Replication factor A is a protein that binds single-stranded DNA. The target here came from the Halobacteriales version, and may represent just one of its domains.

Target sequence: MATQETPSFDDLEPVDNSTDDDYDSEWIELEPGESVVGEIRDLSPNCGKYDTTVIELARGIGDVVAMWSNGQIDNALDDNDLGEGDVVGIKHTEQTSVFTNEDGEEQEYDIWKVRELPAGGPE

The site was a face of β-strands and neighboring loops, with a hydrophobic middle and charged edges. Against it lay a 65-residue minibinder, making contact through two helices.

Starting binder: SEAERQEILRDYIEMYIQFAKSFAATLEKVKEGKNKAGKEEIAREIEESMEILARFAEVIAELLQ

The two are predicted to dock like this:
Amino acid sequence: MATQETPSFDDLEPVDNSTDDDYDSEWIELEPGESVVGEIRDLSPNCGKYDTTVIELARGIGDVVAMWSNGQIDNALDDNDLGEGDVVGIKHTEQTSVFTNEDGEEQEYDIWKVRELPAGGPE
Amino acid sequence: SEAERQEILRDYIEMYIQFAKSFAATLEKVKEGKNKAGKEEIAREIEESMEILARFAEVIAELLQ
């Protein structure tokens, strides 16, 4: 009498799915002195616990990366009317500044810089 | 101010160089057959990247005037 067993290969599929996230998208975190240049492909507001914008940049042929925005980047994008389709450079500079809060405590913060690449044609 | 203009010029030159390095790295993948995109997508991305580099060069040239 032949014994029939339920296929066990179903056990293997759940294990493999957890590694594909890093393959299809890449997250970057800019250290001080580092920068990224690319075309804004998406701005996704209100993401995560702190309602932060996620910026997706195309850095070149088939190379799209994601990064978290911040208040300085948000302000720069707003001040310059920058959004999807615009090419920008974002730099986490090595400079810092100091703010003294209402309690008299000094709070150090890093300086970020954003530059736009103007579109060709008449303005 | 002249100092501000020079800072802006350095920033755009740095951006050009960085984008050009990314473009070169991607072309290496195409040369080696490691790019996963189809031929039409690759051609379109090359054309777009060349346009971006040309626009950077225009900004740099204007700042040098």

At the start, the binder's first helix crossed target V37 and formed salt bridges with target K91, K113 and R115. The second covered target V87 and L117, and both reached the target loop carrying I61.

All structures and binding outcomes here were computed, not measured in an experiment. Each variant was made from, and compared with, the best design so far, called the baseline. Mutations always refer to the binder.

## Variant 1: F19L

Assessed for binding, F19L was predicted to hold the target about as strongly as the starting design. Phenylalanine at this first-helix position rested against target V37, and leucine did the same, suggesting that the contact did not need an aromatic ring. The baseline kept F19.

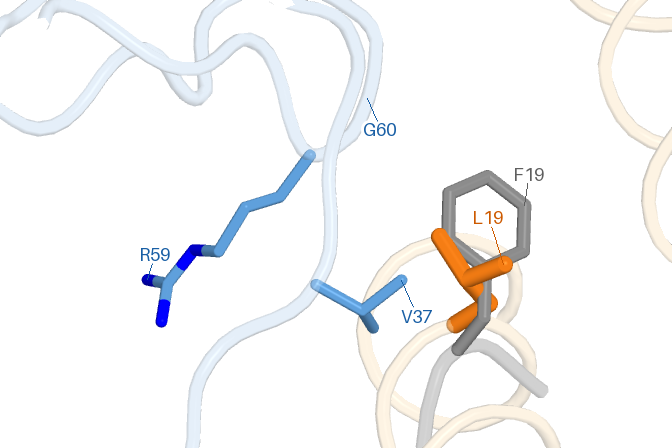
F19L beside target V37, R59 and G60, with the old side chain in gray, the new one in orange and target residues in blue. In every panel, a dashed line is a polar contact in that particular model; some don't hold up in repeat predictions, and the text doesn't count them.

## Variant 2: S49Y+F56Y

In the model, S49Y+F56Y appeared to leave the binder worse at binding. On the second helix, S49 had grazed target G60, while F56 had covered target V37, V87 and L117. The variant could not be placed reliably, so its contacts were unknown. Extra bulk at 49 or a hydroxyl in the hydrophobic patch at 56 could have been responsible. Neither mutation was kept.

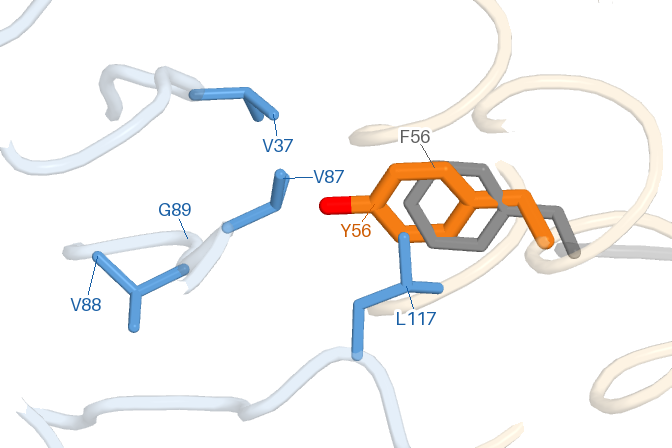
F56Y, one of the two mutations, with target V37, V87 and L117.

## Variant 3: R55E

Versus the baseline, R55E was predicted to bind about equally well. Arginine on the second helix lay along target L117, A119 and G120, whereas glutamate met only L117. Reversing the charge and shortening the reach apparently mattered little beside these uncharged residues. R55 stayed.

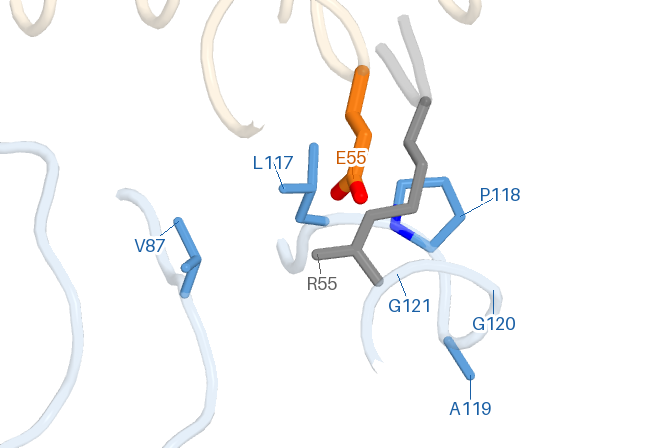
R55E with target V87 and the stretch from L117 to G121.

## Variant 4: S22N

For S22N, the predicted strength of binding grew. Both serine and asparagine on the first helix sat against target R59, so the contacts alone did not explain the gain. The larger, polar amide may have fitted better alongside the arginine. S22N became part of the baseline.

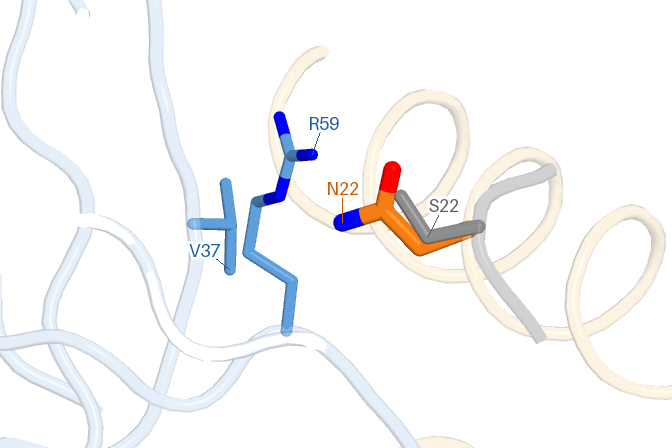
S22N beside target V37 and R59.

## Variant 5: F19V

With F19V, modelled recognition of the target was about equal to the baseline's. Valine is much smaller than phenylalanine, yet it still reached target V37. A modest hydrophobic side chain seemed sufficient here, but brought no advantage and was not adopted.

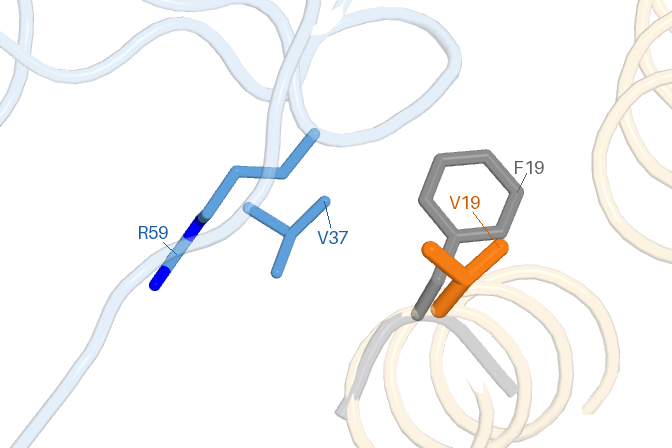
F19V near target V37 and R59.

## Variant 6: M15Y

M15Y was predicted to leave complex formation essentially unaffected. Methionine on the first helix nestled against target V37, G89 and R115. Tyrosine preserved those contacts and added target S35, while binder E14 gained a hydrogen bond to S35 and binder Q18 met target V36. The broader contact did not translate into a better result, and M15 remained.

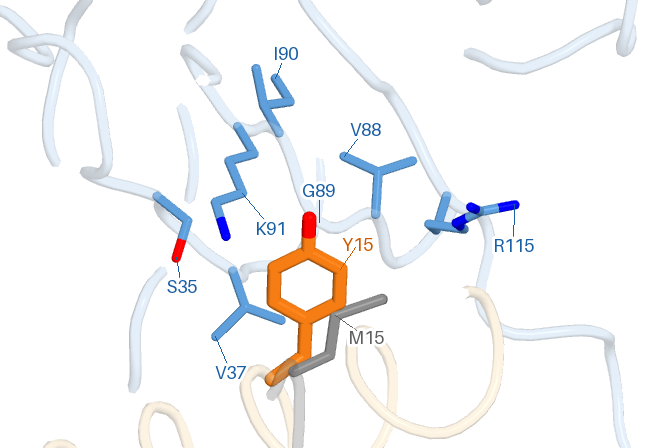
M15Y among target S35, V37, G89, K91 and R115.

## Variant 7: E7S

When E7S was assessed, it was predicted to bind less strongly than the baseline. Glutamate near the start of the first helix had formed a salt bridge with target K113, which the short, neutral serine only brushed.

New contacts appeared elsewhere, from binder F19, F23 and E45 to target R59, I61 and G62 respectively, but did not compensate. Removing negative charge beside a basic patch was a plausible cause, and E7 was retained.

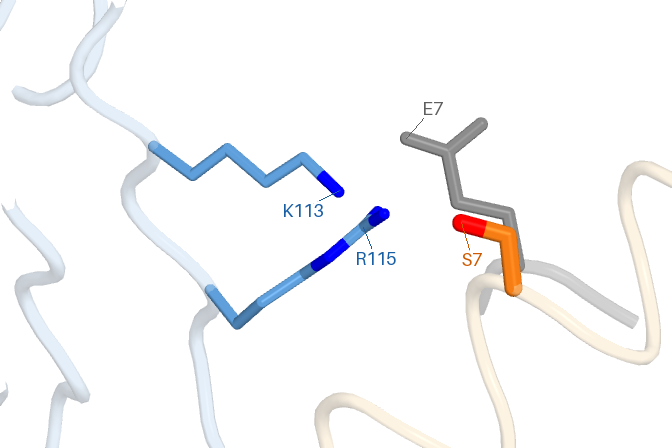
E7S beside target K113 and R115.

## Variant 8: I46R+F56Y

In the model, I46R+F56Y appeared to make a poorer binder. Position 46 on the second helix only skimmed target I61, whether as isoleucine or arginine. At 56, tyrosine kept target L117 but lost V37 and V87, perhaps because its hydroxyl suited that nonpolar surface badly. F56Y again came with a second mutation, so its own effect could not be separated. The pair was dropped.

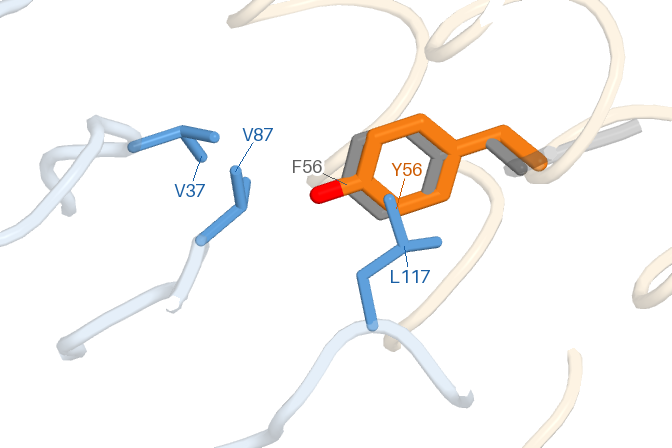
The F56Y mutation of this pair, with target V37, V87 and L117.

## Variant 9: I8W

Compared with the baseline, I8W was expected to bind about as well. Isoleucine on the first helix made only glancing contact with target R115, and tryptophan settled more fully against it. Aromatic rings often pair well with arginine, but no clear benefit followed here. I8 stayed.

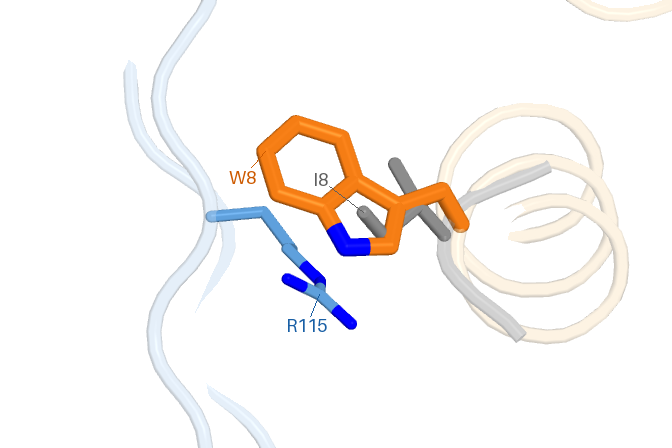
I8W next to target R115.

## Variant 10: F19Y

For F19Y, computed binding strength held roughly steady. Tyrosine leaned on target V37 just as phenylalanine, leucine and valine had. The position seemed to accept varied shapes that offered some nonpolar surface. The baseline was unchanged.

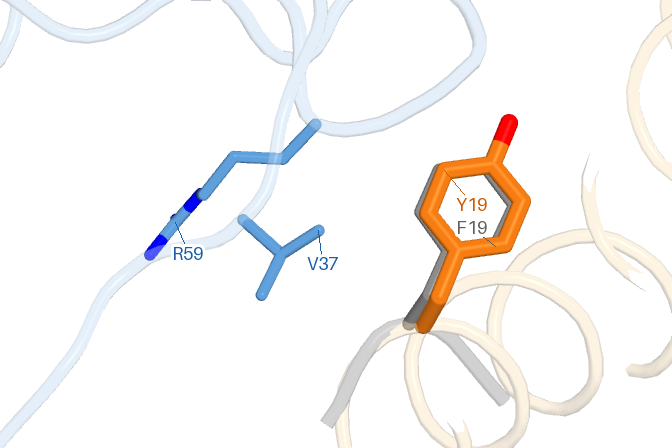
F19Y with target V37 and R59.

## Variant 11: V30F+E45V

With V30F+E45V, predicted recognition of the target roughly matched the baseline's. V30 on the first helix had grazed target I61, and phenylalanine found no lasting contact. On the second helix, valine at 45 kept contact with target I61 but gave up glutamate's salt bridge to target R41. Binder F56 also slipped off target V37.

The salt bridge looked dispensable in this setting, although the two mutations could have offset each other. Neither was carried forward.

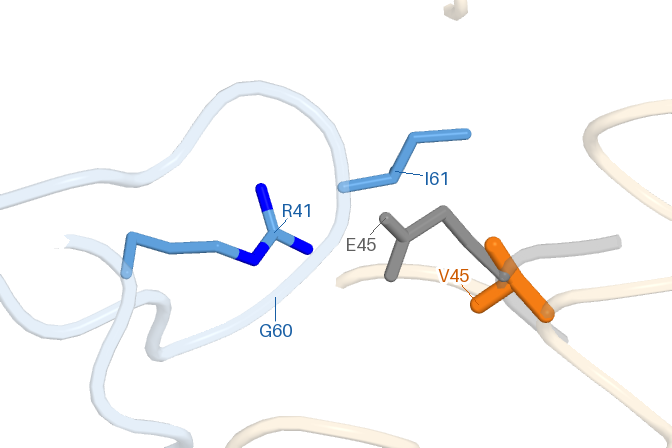
E45V, one of the two mutations, with target R41, G60 and I61.

## Variant 12: E62K

E62K likely left complex formation about the same, according to the prediction. Glutamate near the end of the second helix scarcely reached target P122, and lysine had no consistent partner. The charge reversal was probably tolerated because it lay at the fringe of the interface. It was not kept.

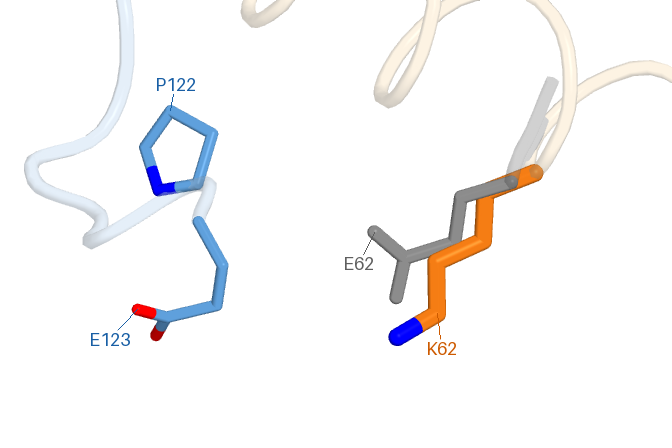
E62K near target P122 and E123.

## Variant 13: V30L

Assessed against the target, V30L was predicted to bind about as strongly as the baseline. Leucine lost valine's faint contact with target I61, and binder F56 lost its contact with target V37. As with phenylalanine, a larger side chain at 30 found nothing more to hold. V30 remained.

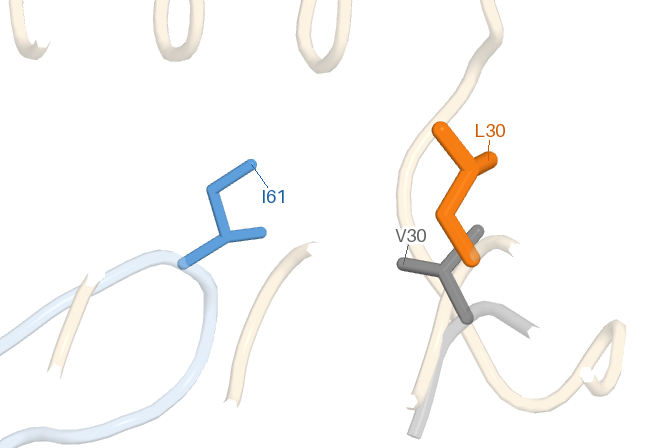
V30L near target I61.

## Variant 14: M15Q

In the model, M15Q appeared to weaken binding. Glutamine retained target G89 but lost methionine's contacts with V37 and R115, and a new contact between binder F23 and target I61 did not make up for it.

Glutamine is similar in length to methionine but ends in a polar amide. Since tyrosine had been tolerated, the position probably needed a substantial nonpolar surface, whether a chain or a ring. The baseline kept M15.

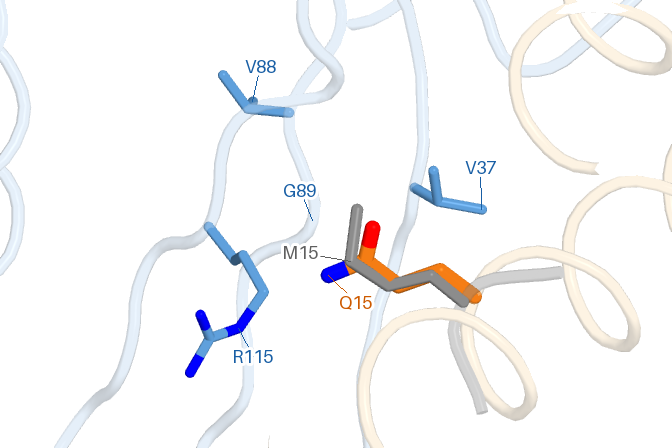
M15Q among target V37, V88, G89 and R115.

## Variant 15: D11Y

Versus the baseline, D11Y was predicted to bind far worse. Aspartate on the first helix had sat against target K113 and R115, forming salt bridges with both. With tyrosine, no dependable arrangement of the complex emerged. The mutation removed a complementary charge and introduced a bulky ring, and either or both could have caused the drop. D11 stayed.

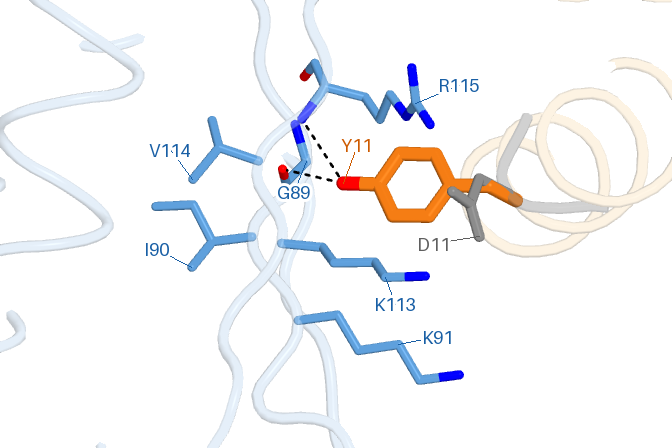
D11Y with target K91, K113 and R115.

## Variant 16: T26S

For T26S, modelled binding grew stronger. Threonine on the first helix had rested against target I61. Serine touched both G60 and I61 on the target and made a hydrogen bond to the I61 backbone. Losing a methyl group while keeping the hydroxyl may have let the helix sit closer to this loop.

Elsewhere, binder Y12 traded contact with target R115 for P118, binder Q18 met target V36, and binder F23 met target I61. T26S joined S22N in the baseline.

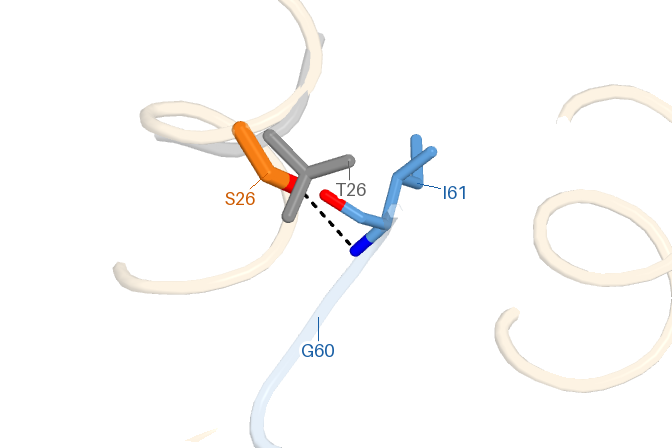
T26S beside target G60 and I61, with the old binder laid onto the new pose.

## Variant 17: N35V+E41R

With N35V+E41R, predicted recognition of the target improved over the baseline. In the binder's loop, N35 had hydrogen-bonded to the backbone of target I61, whereas valine only brushed target Y23, I61 and G62. On the second helix, E41 had lacked a stable partner. The new arginine lay against target D21 and Y23, with hydrogen bonds to the D21 backbone and to Y23. Binder A37 and E45 also met target Y23, the latter with a hydrogen bond.

Arginine plausibly suited the target's acidic D20–D22 stretch better than glutamate, despite approaching the positive charge of the target's own R41. Neither mutation was tried alone, however, so the gain belonged to the pair. Both were carried forward.

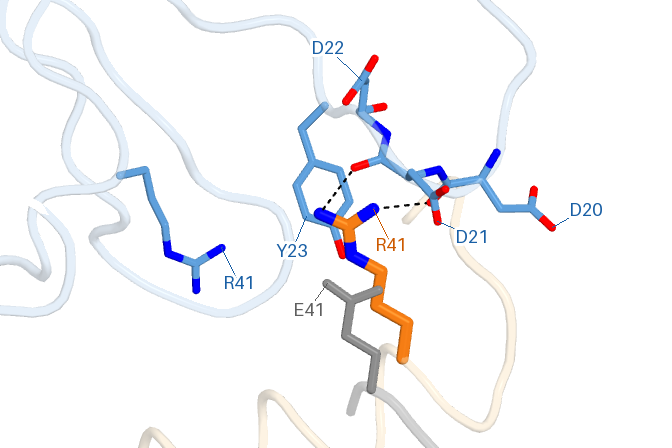
The binder's E41R mutation with target D20, D21, D22, Y23 and R41.

## Variant 18: E7D

E7D was predicted to have little effect on complex formation. The shorter aspartate lost the salt bridge to target K113 and made no steady contact in its place. Serine had also lost that bridge but had fared worse, which suggested that negative charge near the basic patch mattered more than the direct pairing. The baseline kept E7.

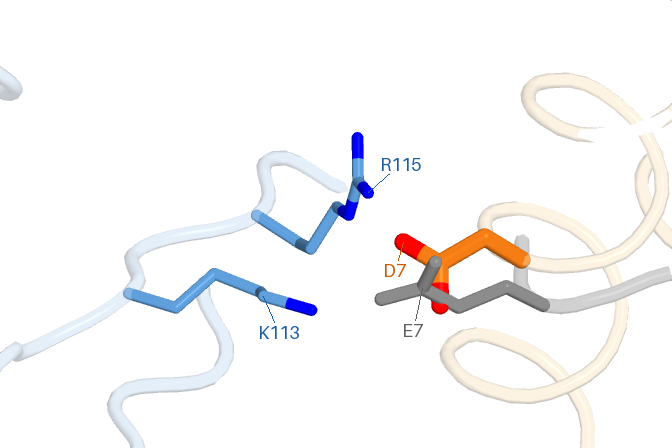
E7D near target K113 and R115.

## Variant 19: E45I

On assessment, E45I was predicted to bind less strongly than the baseline. Glutamate had touched target Y23 and I61 and hydrogen-bonded to Y23 and the G62 backbone. Isoleucine kept only I61, and the binder shifted. Binder K29 and V35 gained contacts with target I61, while binder I8, F23 and S26 lost theirs with target R115, I61 and G60 respectively.

Valine had been tolerated here alongside V30F, but that was before E45 engaged target Y23. The newer hydrogen bonds may have made glutamate harder to replace. E45I was not kept.

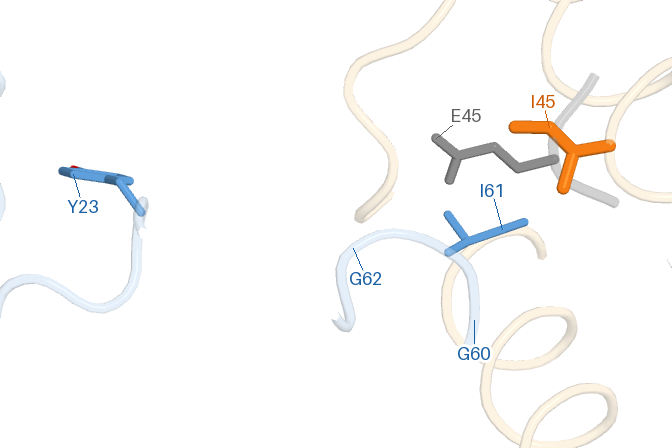
E45I with target Y23, G60, I61 and G62.

## The final design

The best design overall was variant 17, carrying S22N+T26S+N35V+E41R. It was predicted to bind far better than the start, with a confidently modelled interface.

Final binder: SEAERQEILRDYIEMYIQFAKNFAASLEKVKEGKVKAGKERIAREIEESMEILARFAEVIAELLQ

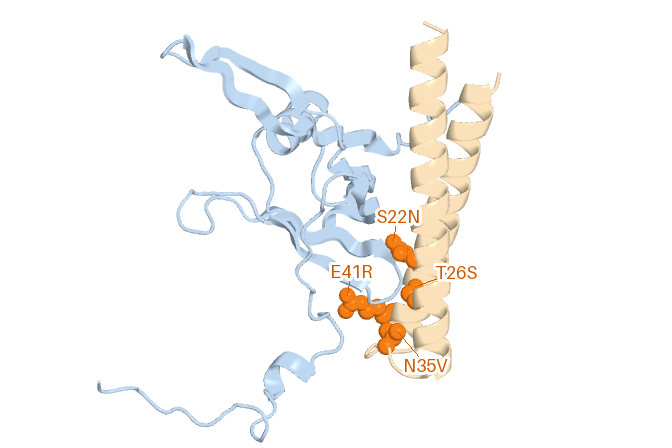
The final complex, with the target in pale blue, the binder in pale orange and side chains that differ from the start as orange spheres.

## What this target wants from a binder

The predictions favored acidic side chains facing the target's basic patch. Binder D11 paired with target K113 and R115, and either glutamate or aspartate served at binder position 7. Binder E14 paired with target K91, though it was never varied.

In the middle, they favored nonpolar cover for target V37, V87 and L117. On the binder, that meant methionine or tyrosine at 15, any of several hydrophobic or aromatic residues at 19, and probably phenylalanine at 56.

Around the target's loops, they favored polar binder residues: asparagine at 22 beside target R59, a small serine at 26 against the target's I61 backbone, and glutamate at 45 bonding to target Y23 and G62. Valine at 35 together with arginine at 41 extended the interface to target D21 and Y23.

By the same predictions, the changes to avoid were a bulky neutral residue at 11, loss of the charge at 7, a polar amide at 15, isoleucine at 45 once target Y23 was engaged, and the pairs containing F56Y. Extra bulk at 8 or 30 and charge reversals at 55 or 62 made little predicted difference.